# A nanobody against the DUF3658 domain-containing protein of Bacillales

The target is a DUF3658 domain-containing protein from Bacillales: MQAVNENYYDDLIVRTAHKLHAKQKEKEFIKSGRIIGDVYGQIDTSVGDAFLEYRLRSLVYEGVFEIKGIPKGMRYYSVKLK

The starting nanobody, numbered like the target straight along the chain shown: QVQLVESGGGLVQAGDSLRLSCAASGRTIRGQTMGWFRQALGKEREFVAVISGSDGDTYYTDSVKGRFTISRDNAKNTVYLQMNSLKPEDTAVYYCARTGPFYDYDDYGASRVKYWGQGTQVTVSS

Co-folded model of the target and the binder:
Amino acid sequence: MQAVNENYYDDLIVRTAHKLHAKQKEKEFIKSGRIIGDVYGQIDTSVGDAFLEYRLRSLVYEGVFEIKGIPKGMRYYSVKLK
Amino acid sequence: QVQLVESGGGLVQAGDSLRLSCAASGRTIRGQTMGWFRQALGKEREFVAVISGSDGDTYYTDSVKGRFTISRDNAKNTVYLQMNSLKPEDTAVYYCARTGPFYDYDDYGASRVKYWGQGTQVTVSS
């Protein structure tokens, strides 16, 4: 895979979050590392986890996800689809 | 393609130190979570240490905390494991790995590893 648009993986992040929410009895915050880890497992490793986290944070900024915690690193915050 | 080549293993005495190196080729390790695993004879491969690609944070299995330090040099495309105060129970083949992000998720294990090195033997005699 050569260069792609920077938001190329955004849909996969959102779809992965939807799948994880569907497993919950009630919609709850999901650890950011769980979403990024599951996305990472589904793709060829042309991008790293730092880039995927950057995209997740961008989606939080854009209002796609609600955030709980401090985005200091993937261990410290959780997200929930709005 | 990523290739990982470990070096620095050997035969040492209890209490000694060793530094393992993992040279990566094919792709940069910058922004990638990297880790070390080990496999003792007759046992399953177990997690030892990981260093996050996104923030540089580190995490260790309990038996090595305070004795082992994982580090990285992105310019040299290399990951290190400094092993101090070695014990006979540290005897194992040590594997470098490119893995998914580490977290409180109960699967720190091999299932998240995308690429393994070939391994380097560490033997600690009493």

The structures described here, and the direction of every change in binding, are computed predictions that no measurement has confirmed.

1. The first variant carries one mutation, tyrosine 115 to isoleucine, near the end of CDR3. In the starting design, which serves as the first template, Tyr115 only grazes Thr45 of the target. The mutation is predicted to be harmless, with affinity about level, and the template stays as it is. Ile115 makes the same glancing contact with Thr45. A likely reason is that so slight a contact leaves little to gain or lose when the aromatic ring is replaced by a smaller aliphatic side chain.

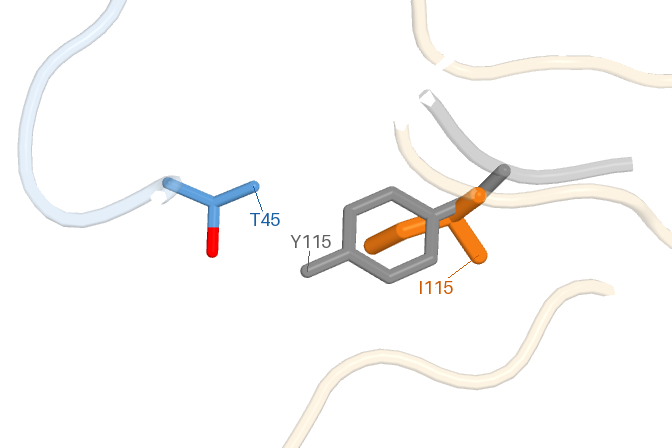
Tyrosine 115 to isoleucine, with the old side chain in gray, the new one in orange and target residue Thr45 in blue. Dashes in these pictures mark polar contacts in a single prediction; the description keeps to bonds found in a majority of the models.

2. The next variant combines three mutations: aspartate 55 to leucine and tyrosine 59 to serine, both in CDR2, and tyrosine 103 to lysine in CDR3. In the template, Asp55 sits at the edge of target residues Lys72, Gly73 and Met74, Tyr59 lies against Arg75, and Tyr103 lies against Gly33 and Arg34. Predicted affinity decreases, and the template is kept. The model gives no reliable placement for the new side chains, so their contacts cannot be described. One plausible contributor is Lys103, which would bring a positive charge towards the target's Arg34, but the three mutations are not separated here.

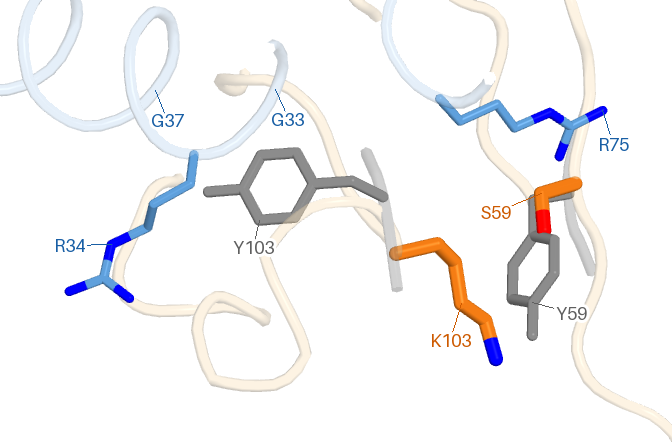
Tyrosine 103 to lysine and tyrosine 59 to serine, with target residues Gly33, Arg34, Gly37 and Arg75.

3. Three mutations come together again: glutamine 32 to histidine in CDR1, glycine 53 to serine in CDR2, and phenylalanine 102 to leucine in CDR3. Gln32 is loosely placed near Tyr40, Val47, Gly48 and Asp49 of the target, Gly53 is just within reach of Asp49 and Ala50, and Phe102 has no lasting contact. This combination is predicted to be helpful, and it becomes the new template. His32 now hydrogen-bonds to Tyr40 and rests on Gly48, while Ser53 hydrogen-bonds to Asp49 and rests on Ala50. Leu102 still has no lasting contact. Elsewhere, the binder's Lys114 gains packing against Gly41, while Ser54 gives up its packing on Ala50 and its hydrogen bond to Glu53. The gain may owe something to the polar side chains that positions 32 and 53 now offer to polar neighbors, though the combination does not show which mutation matters.

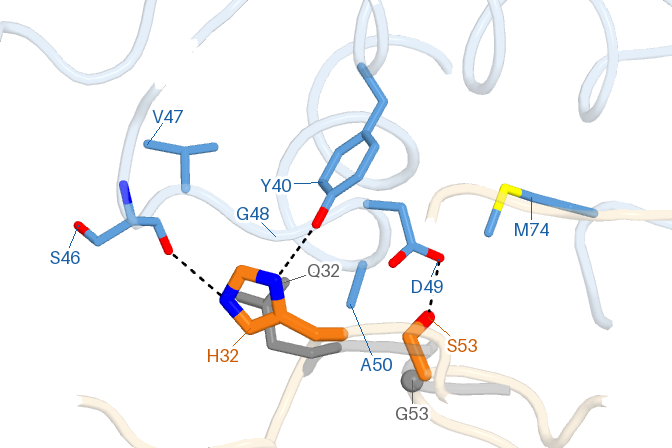
Glutamine 32 to histidine and glycine 53 to serine, with target residues Tyr40, Ser46, Val47, Gly48, Asp49, Ala50 and Met74.

4. Here tyrosine 108 becomes tryptophan, in CDR3. Tyr108 has no lasting contact with the target in the template. Predicted affinity hardly moves, and the template does not change. Trp108 makes no lasting contact either, so the larger aromatic ring probably finds nothing on the target to work with.

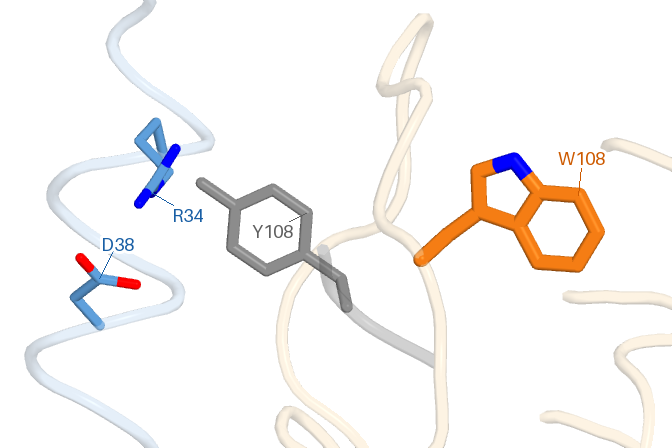
Tyrosine 108 to tryptophan, with target residues Arg34 and Asp38.

5. Tyrosine 115 to isoleucine is now tried on the newer template, where Tyr115 makes no lasting contact with the target. Once more the change is predicted to be harmless, and the template stands. Ile115 also has no lasting contact, and the only recorded difference is that Ser53 no longer packs against Ala50. The result matches the first variant, which suggests that this position tolerates the loss of its aromatic ring and hydroxyl.

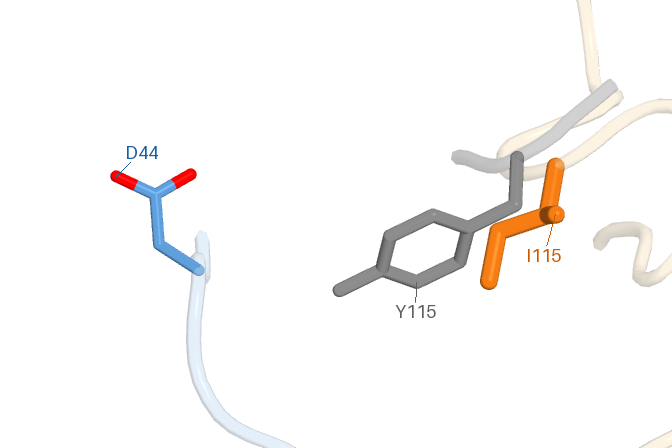
Tyrosine 115 to isoleucine on the newer template, with target residue Asp44.

6. This variant changes arginine 27 to lysine in CDR1. Arg27 packs against Ser46 of the target. Predicted affinity stays about where it was, so the template is retained. Lys27 makes only light contact with Thr45 and Ser46, while the binder's His32 picks up packing against Tyr40 and Thr45. Both side chains are long and positively charged, which may be why the exchange costs so little.

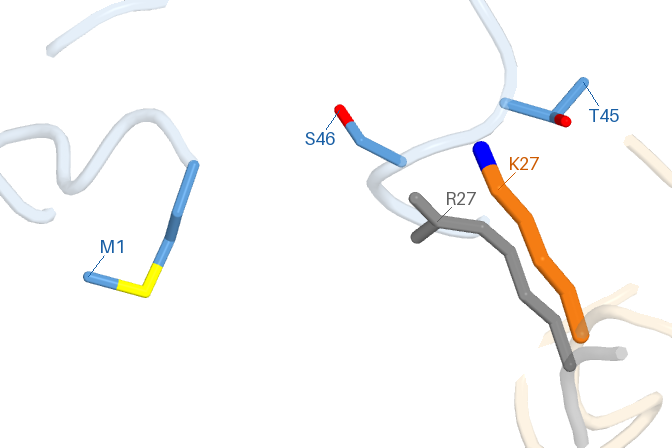
Arginine 27 to lysine, with target residues Met1, Thr45 and Ser46.

7. Histidine 32 to serine tests one of the residues introduced in the third variant. In the template, His32 hydrogen-bonds to the target's Tyr40 and rests on Gly48. No real change in affinity is predicted, and the template is not replaced. Ser32 is reduced to a light touch on Gly48 and Asp49. Ser53 also loses its packing on Ala50, while Tyr59 gains packing on Arg75. The imidazole's contacts therefore seem to contribute little on this template.

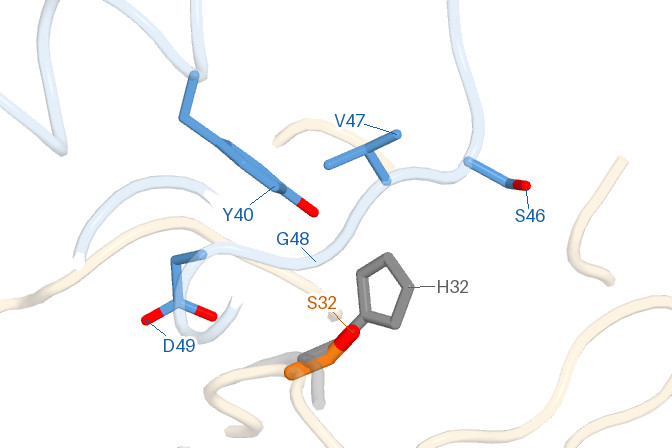
Histidine 32 to serine, with target residues Tyr40, Ser46, Val47, Gly48 and Asp49.

8. At the same position, histidine 32 now becomes glutamine, the residue of the starting design. The contacts at stake are again the hydrogen bond to Tyr40 and the packing on Gly48. The mutation is predicted to be harmless, and the template carries on unchanged. Gln32 keeps a hydrogen bond to Tyr40 and packs against that residue instead of Gly48. Since glutamine does as well as histidine here, the histidine alone is unlikely to explain the third variant's gain.

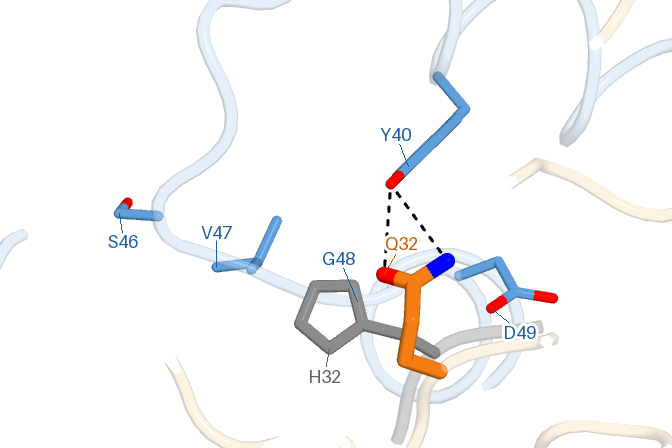
Histidine 32 to glutamine, with target residues Tyr40, Ser46, Val47, Gly48 and Asp49.

9. Glycine 100 to lysine places a long, charged side chain in CDR3. Gly100 comes only marginally close to the target's Tyr40. Predicted affinity increases, and this variant becomes the template. Lys100 packs against Gly37. Around it, His32 gains packing on Tyr40 and Thr45, and Pro101 gains packing on Tyr40. The simplest inference is that lysine supplies contact surface that glycine, without a side chain, cannot.

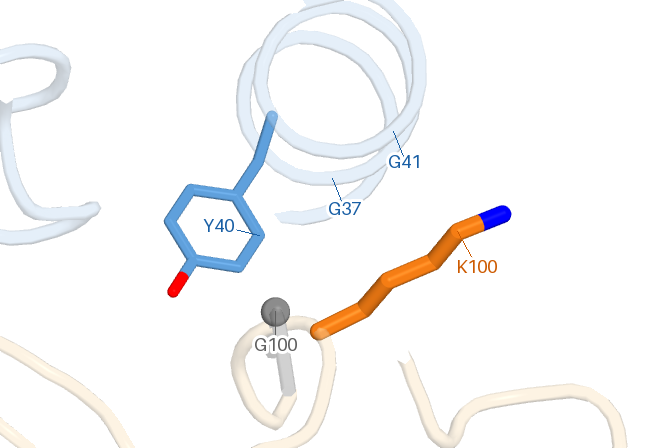
Glycine 100 to lysine, with target residues Gly37, Tyr40 and Gly41.

10. In this variant arginine 112, late in CDR3, becomes phenylalanine. In the starting design Arg112 forms a salt bridge with the target's Asp38 and a hydrogen bond to the backbone of Gly37, with the like-charged Arg34 close by, but in the current template it has no lasting contact. The mutation is predicted to be helpful and is carried forward. Phe112 makes no lasting contact with the target either. Tyr103 gains packing against Lys31, while Pro101 loses its packing on Ile36 and Tyr40. These mixed changes do not explain the improvement.

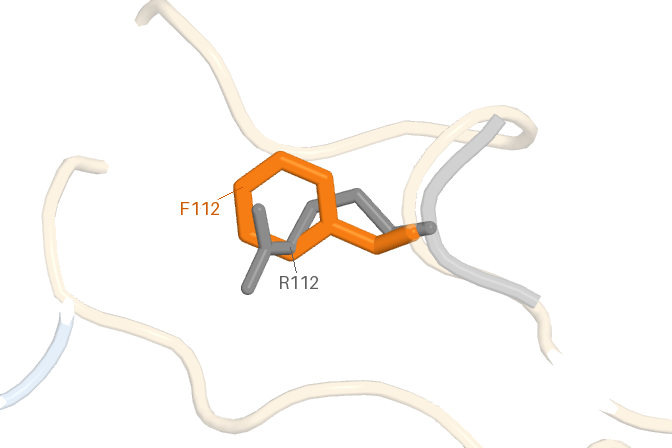
Arginine 112 to phenylalanine, with no target residue close enough to be drawn.

11. Two CDR3 mutations are paired: tyrosine 105 to glutamate and tyrosine 115 to isoleucine. Tyr105 has no lasting contact in the template, while Tyr115 packs against Thr45. Predicted affinity increases, and the pair enters the template. Glu105 forms a salt bridge with the target's Arg75. Ile115 has no lasting contact, and Arg27 loses a hydrogen bond to the backbone of Thr45. Tyrosine 115 to isoleucine was neutral alone on two earlier templates, so the new pairing of opposite charges at Glu105 is the likelier source of the gain, though it is not tested by itself.

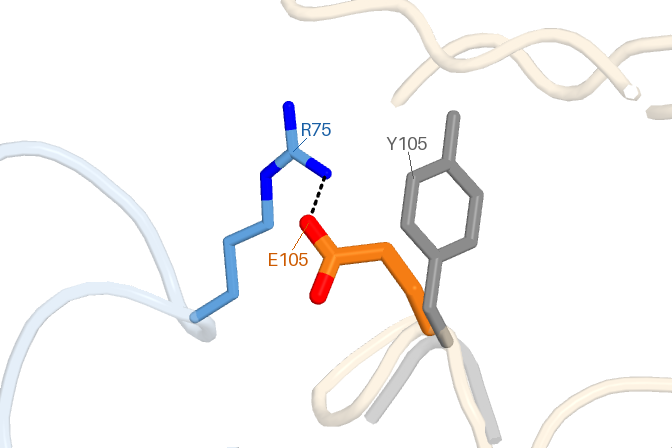
Tyrosine 105 to glutamate, with target residue Arg75.

12. Three mutations are combined: serine 53 to glutamine in CDR2, and arginine 98 to alanine and glutamate 105 to tyrosine in CDR3. Ser53 hydrogen-bonds to Asp49 and packs on Ala50, Arg98 lightly touches Tyr40 and Thr45, and Glu105 holds its salt bridge with Arg75. The combination is predicted to be strongly harmful, and the template remains in place. Gln53 keeps the hydrogen bond and packs on both Asp49 and Ala50, Ala98 has no lasting contact, and Tyr105 makes a hydrogen bond to Arg75 in place of the salt bridge. Arg27 and Pro101 even gain contacts. Losing the charge pair at position 105 may contribute, but the size of the drop cannot be assigned to any one mutation.

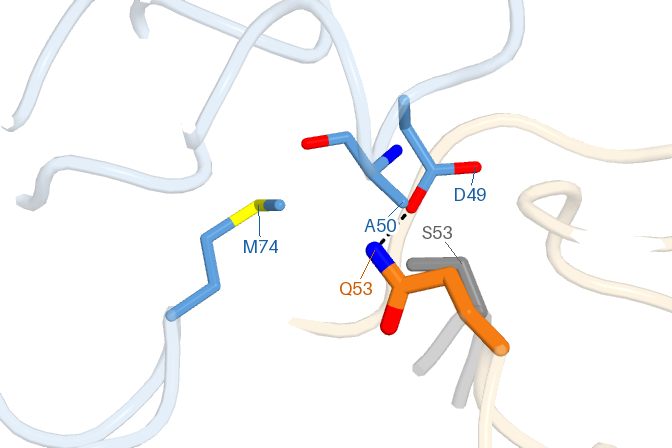
Serine 53 to glutamine, with target residues Asp49, Ala50 and Met74.

13. Glycine 31 to tyrosine in CDR1 is joined by tyrosine 59 to serine in CDR2. Gly31 forms backbone-to-backbone hydrogen bonds with the target's Asp49 and Ala50, and Tyr59 brushes Arg75. Predicted affinity drops sharply, and the template is kept. Tyr31 retains the backbone hydrogen bonds and adds packing on Ala50, while Ser59 still brushes Arg75. The losses lie nearby: Thr33's backbone hydrogen bond to Asp49, Ser53's packing on Ala50, and Asp57's salt bridge with Arg75. A bulky side chain at position 31 may disturb this close-fitting region, although the second mutation leaves some doubt.

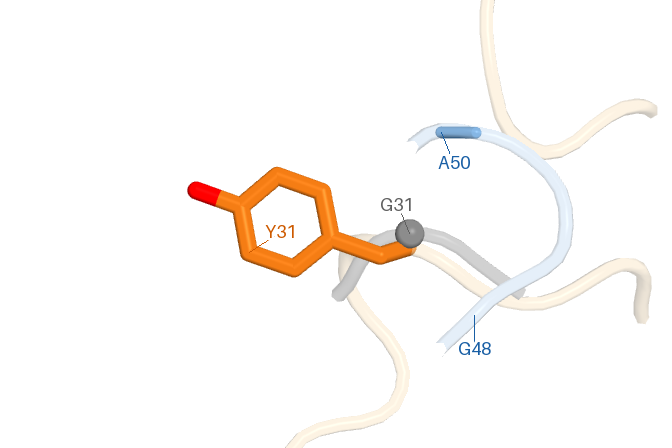
Glycine 31 to tyrosine, with target residues Gly48 and Ala50.

14. Proline 101 to tyrosine is a single mutation in CDR3. Pro101 packs against Gly37, Asp49 and Met74 of the target. It is predicted to be very harmful, and the template is not updated. Tyr101 keeps only the packing on Met74. Lys100 gains a salt bridge with Asp38, but Ser53 loses its packing on Ala50 and Leu102 its packing on Arg75. The larger side chain probably does not fit where the compact proline does.

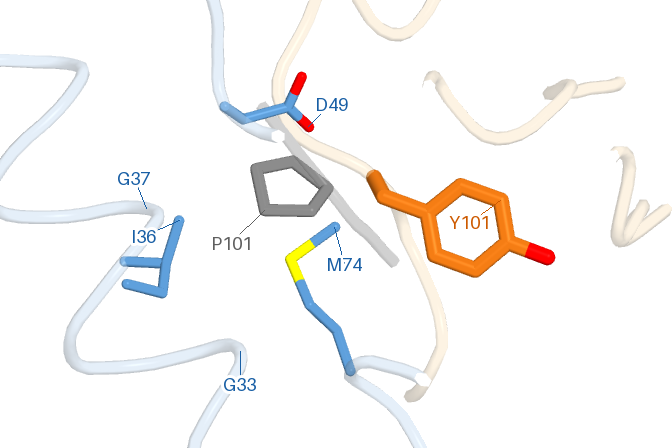
Proline 101 to tyrosine, with target residues Gly33, Ile36, Gly37, Asp49 and Met74.

15. Two CDR1 mutations follow: arginine 27 to leucine and glycine 31 to valine. Arg27 lightly touches Thr45 and Ser46, while Gly31 supplies its backbone hydrogen bonds to Asp49 and Ala50. A large fall in affinity is predicted, leaving the template as before. Neither new side chain can be placed with confidence. As with tyrosine at position 31, added bulk there is a reasonable suspect, but the loss of Arg27's charge could also matter.

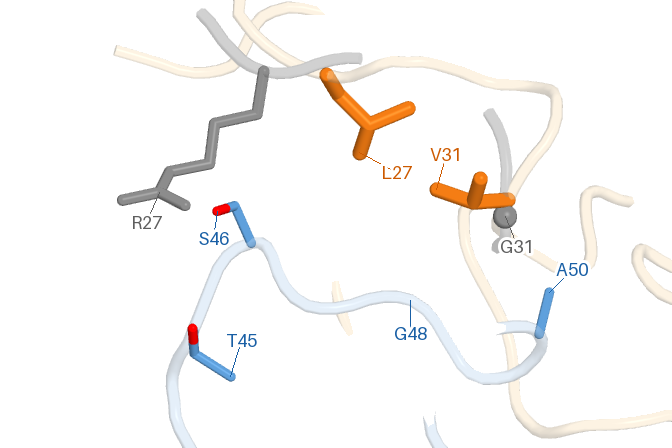
Glycine 31 to valine and arginine 27 to leucine, with target residues Thr45, Ser46, Gly48 and Ala50.

16. This variant joins threonine 33 to histidine in CDR1, aspartate 55 to tryptophan in CDR2, and arginine 98 to leucine in CDR3. Thr33 hydrogen-bonds to Asp49 through both its backbone and its side chain. Asp55 skirts Lys72 and Gly73, and Arg98 skirts Tyr40 and Thr45. Predicted affinity is far lower, and the template holds. The new side chains have no dependable modelled positions. Disturbing Thr33's hydrogen bonds is one possible cause, but the variant cannot single it out.

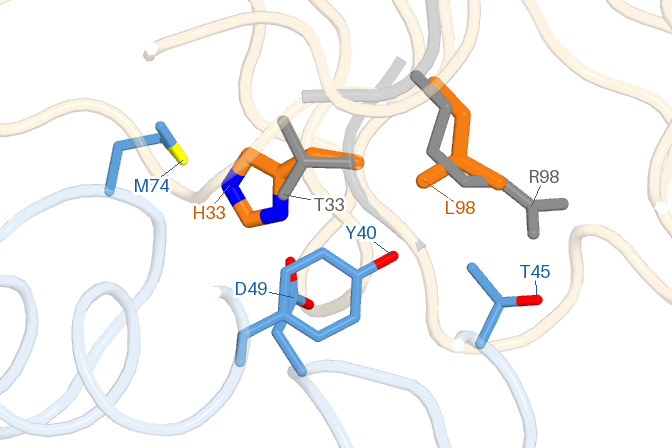
Threonine 33 to histidine and arginine 98 to leucine, with target residues Tyr40, Thr45, Asp49 and Met74.

17. Leucine 102 to tyrosine restores an aromatic residue in CDR3, where the starting design has phenylalanine. Leu102 packs against the target's Arg75. The mutation is predicted to be harmful, and the template is retained. Tyr102 still packs against Arg75, and Pro101 gains packing on Ile36, so the contacts do not explain the decrease.

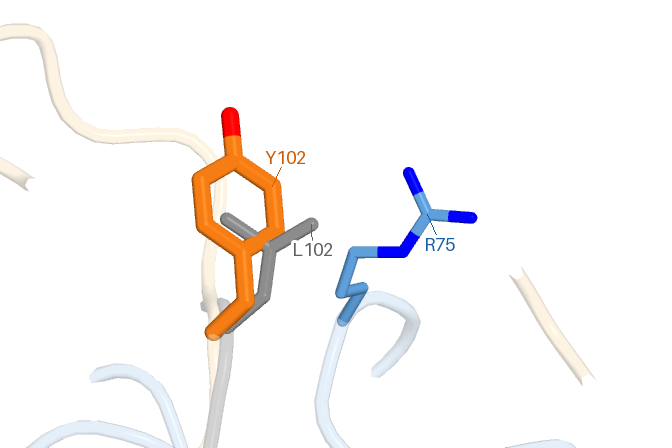
Leucine 102 to tyrosine, with target residue Arg75.

The best design overall is therefore the template set by the eleventh variant, with a predicted affinity far above that of the starting nanobody: QVQLVESGGGLVQAGDSLRLSCAASGRTIRGHTMGWFRQALGKEREFVAVISSSDGDTYYTDSVKGRFTISRDNAKNTVYLQMNSLKPEDTAVYYCARTKPLYDEDDYGASFVKIWGQGTQVTVSS

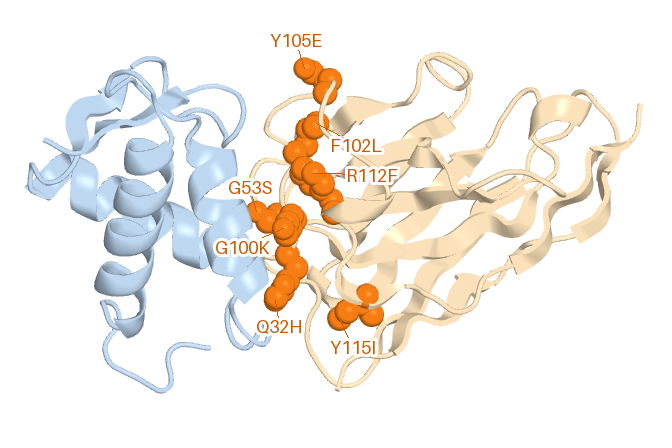
The whole final complex, with the target in pale blue, the binder in pale orange, and the side chains that differ from the starting design as orange spheres.

**What this target wants from a binder**

The predictions favor a CDR1 and CDR2 that fit closely around the target's Asp49 and Ala50. Position 31 appears to want glycine, whose backbone bonds to both residues, since both variants with a larger side chain there fare much worse, though each carries a second mutation. Thr33 hydrogen-bonds to Asp49 and is best kept, with the caution that it was changed only alongside others. At position 53, a small polar serine fits the same patch.

The target's positive residues call for acidic partners. In the final model, Asp57 and Glu105 pair with Arg75, and Asp104 pairs with Lys31. The case for Glu105 rests on combined mutations, and that for Asp57 and Asp104 on contacts alone. Tyr103 suits the surface formed by Lys31, Gly33 and Arg34, where another positive charge looks unwise.

In the rest of CDR3, proline 101 has the clearest support, because a single change to tyrosine is predicted to be very costly. Lysine at 100 is favored over glycine, leucine at 102 over tyrosine, and phenylalanine at 112 over arginine, the last two without a clear explanation from contacts. Lys114, never varied, hydrogen-bonds to the backbone of Tyr40 and Ile43 and is worth preserving.

Some positions are forgiving. Position 32 accepts histidine, glutamine or serine, position 27 accepts lysine for arginine, position 108 accepts tryptophan, and position 115 accepts isoleucine. What the predictions advise against is bulk at positions 31 and 101, and the loss of acidic side chains facing Arg75 and Lys31.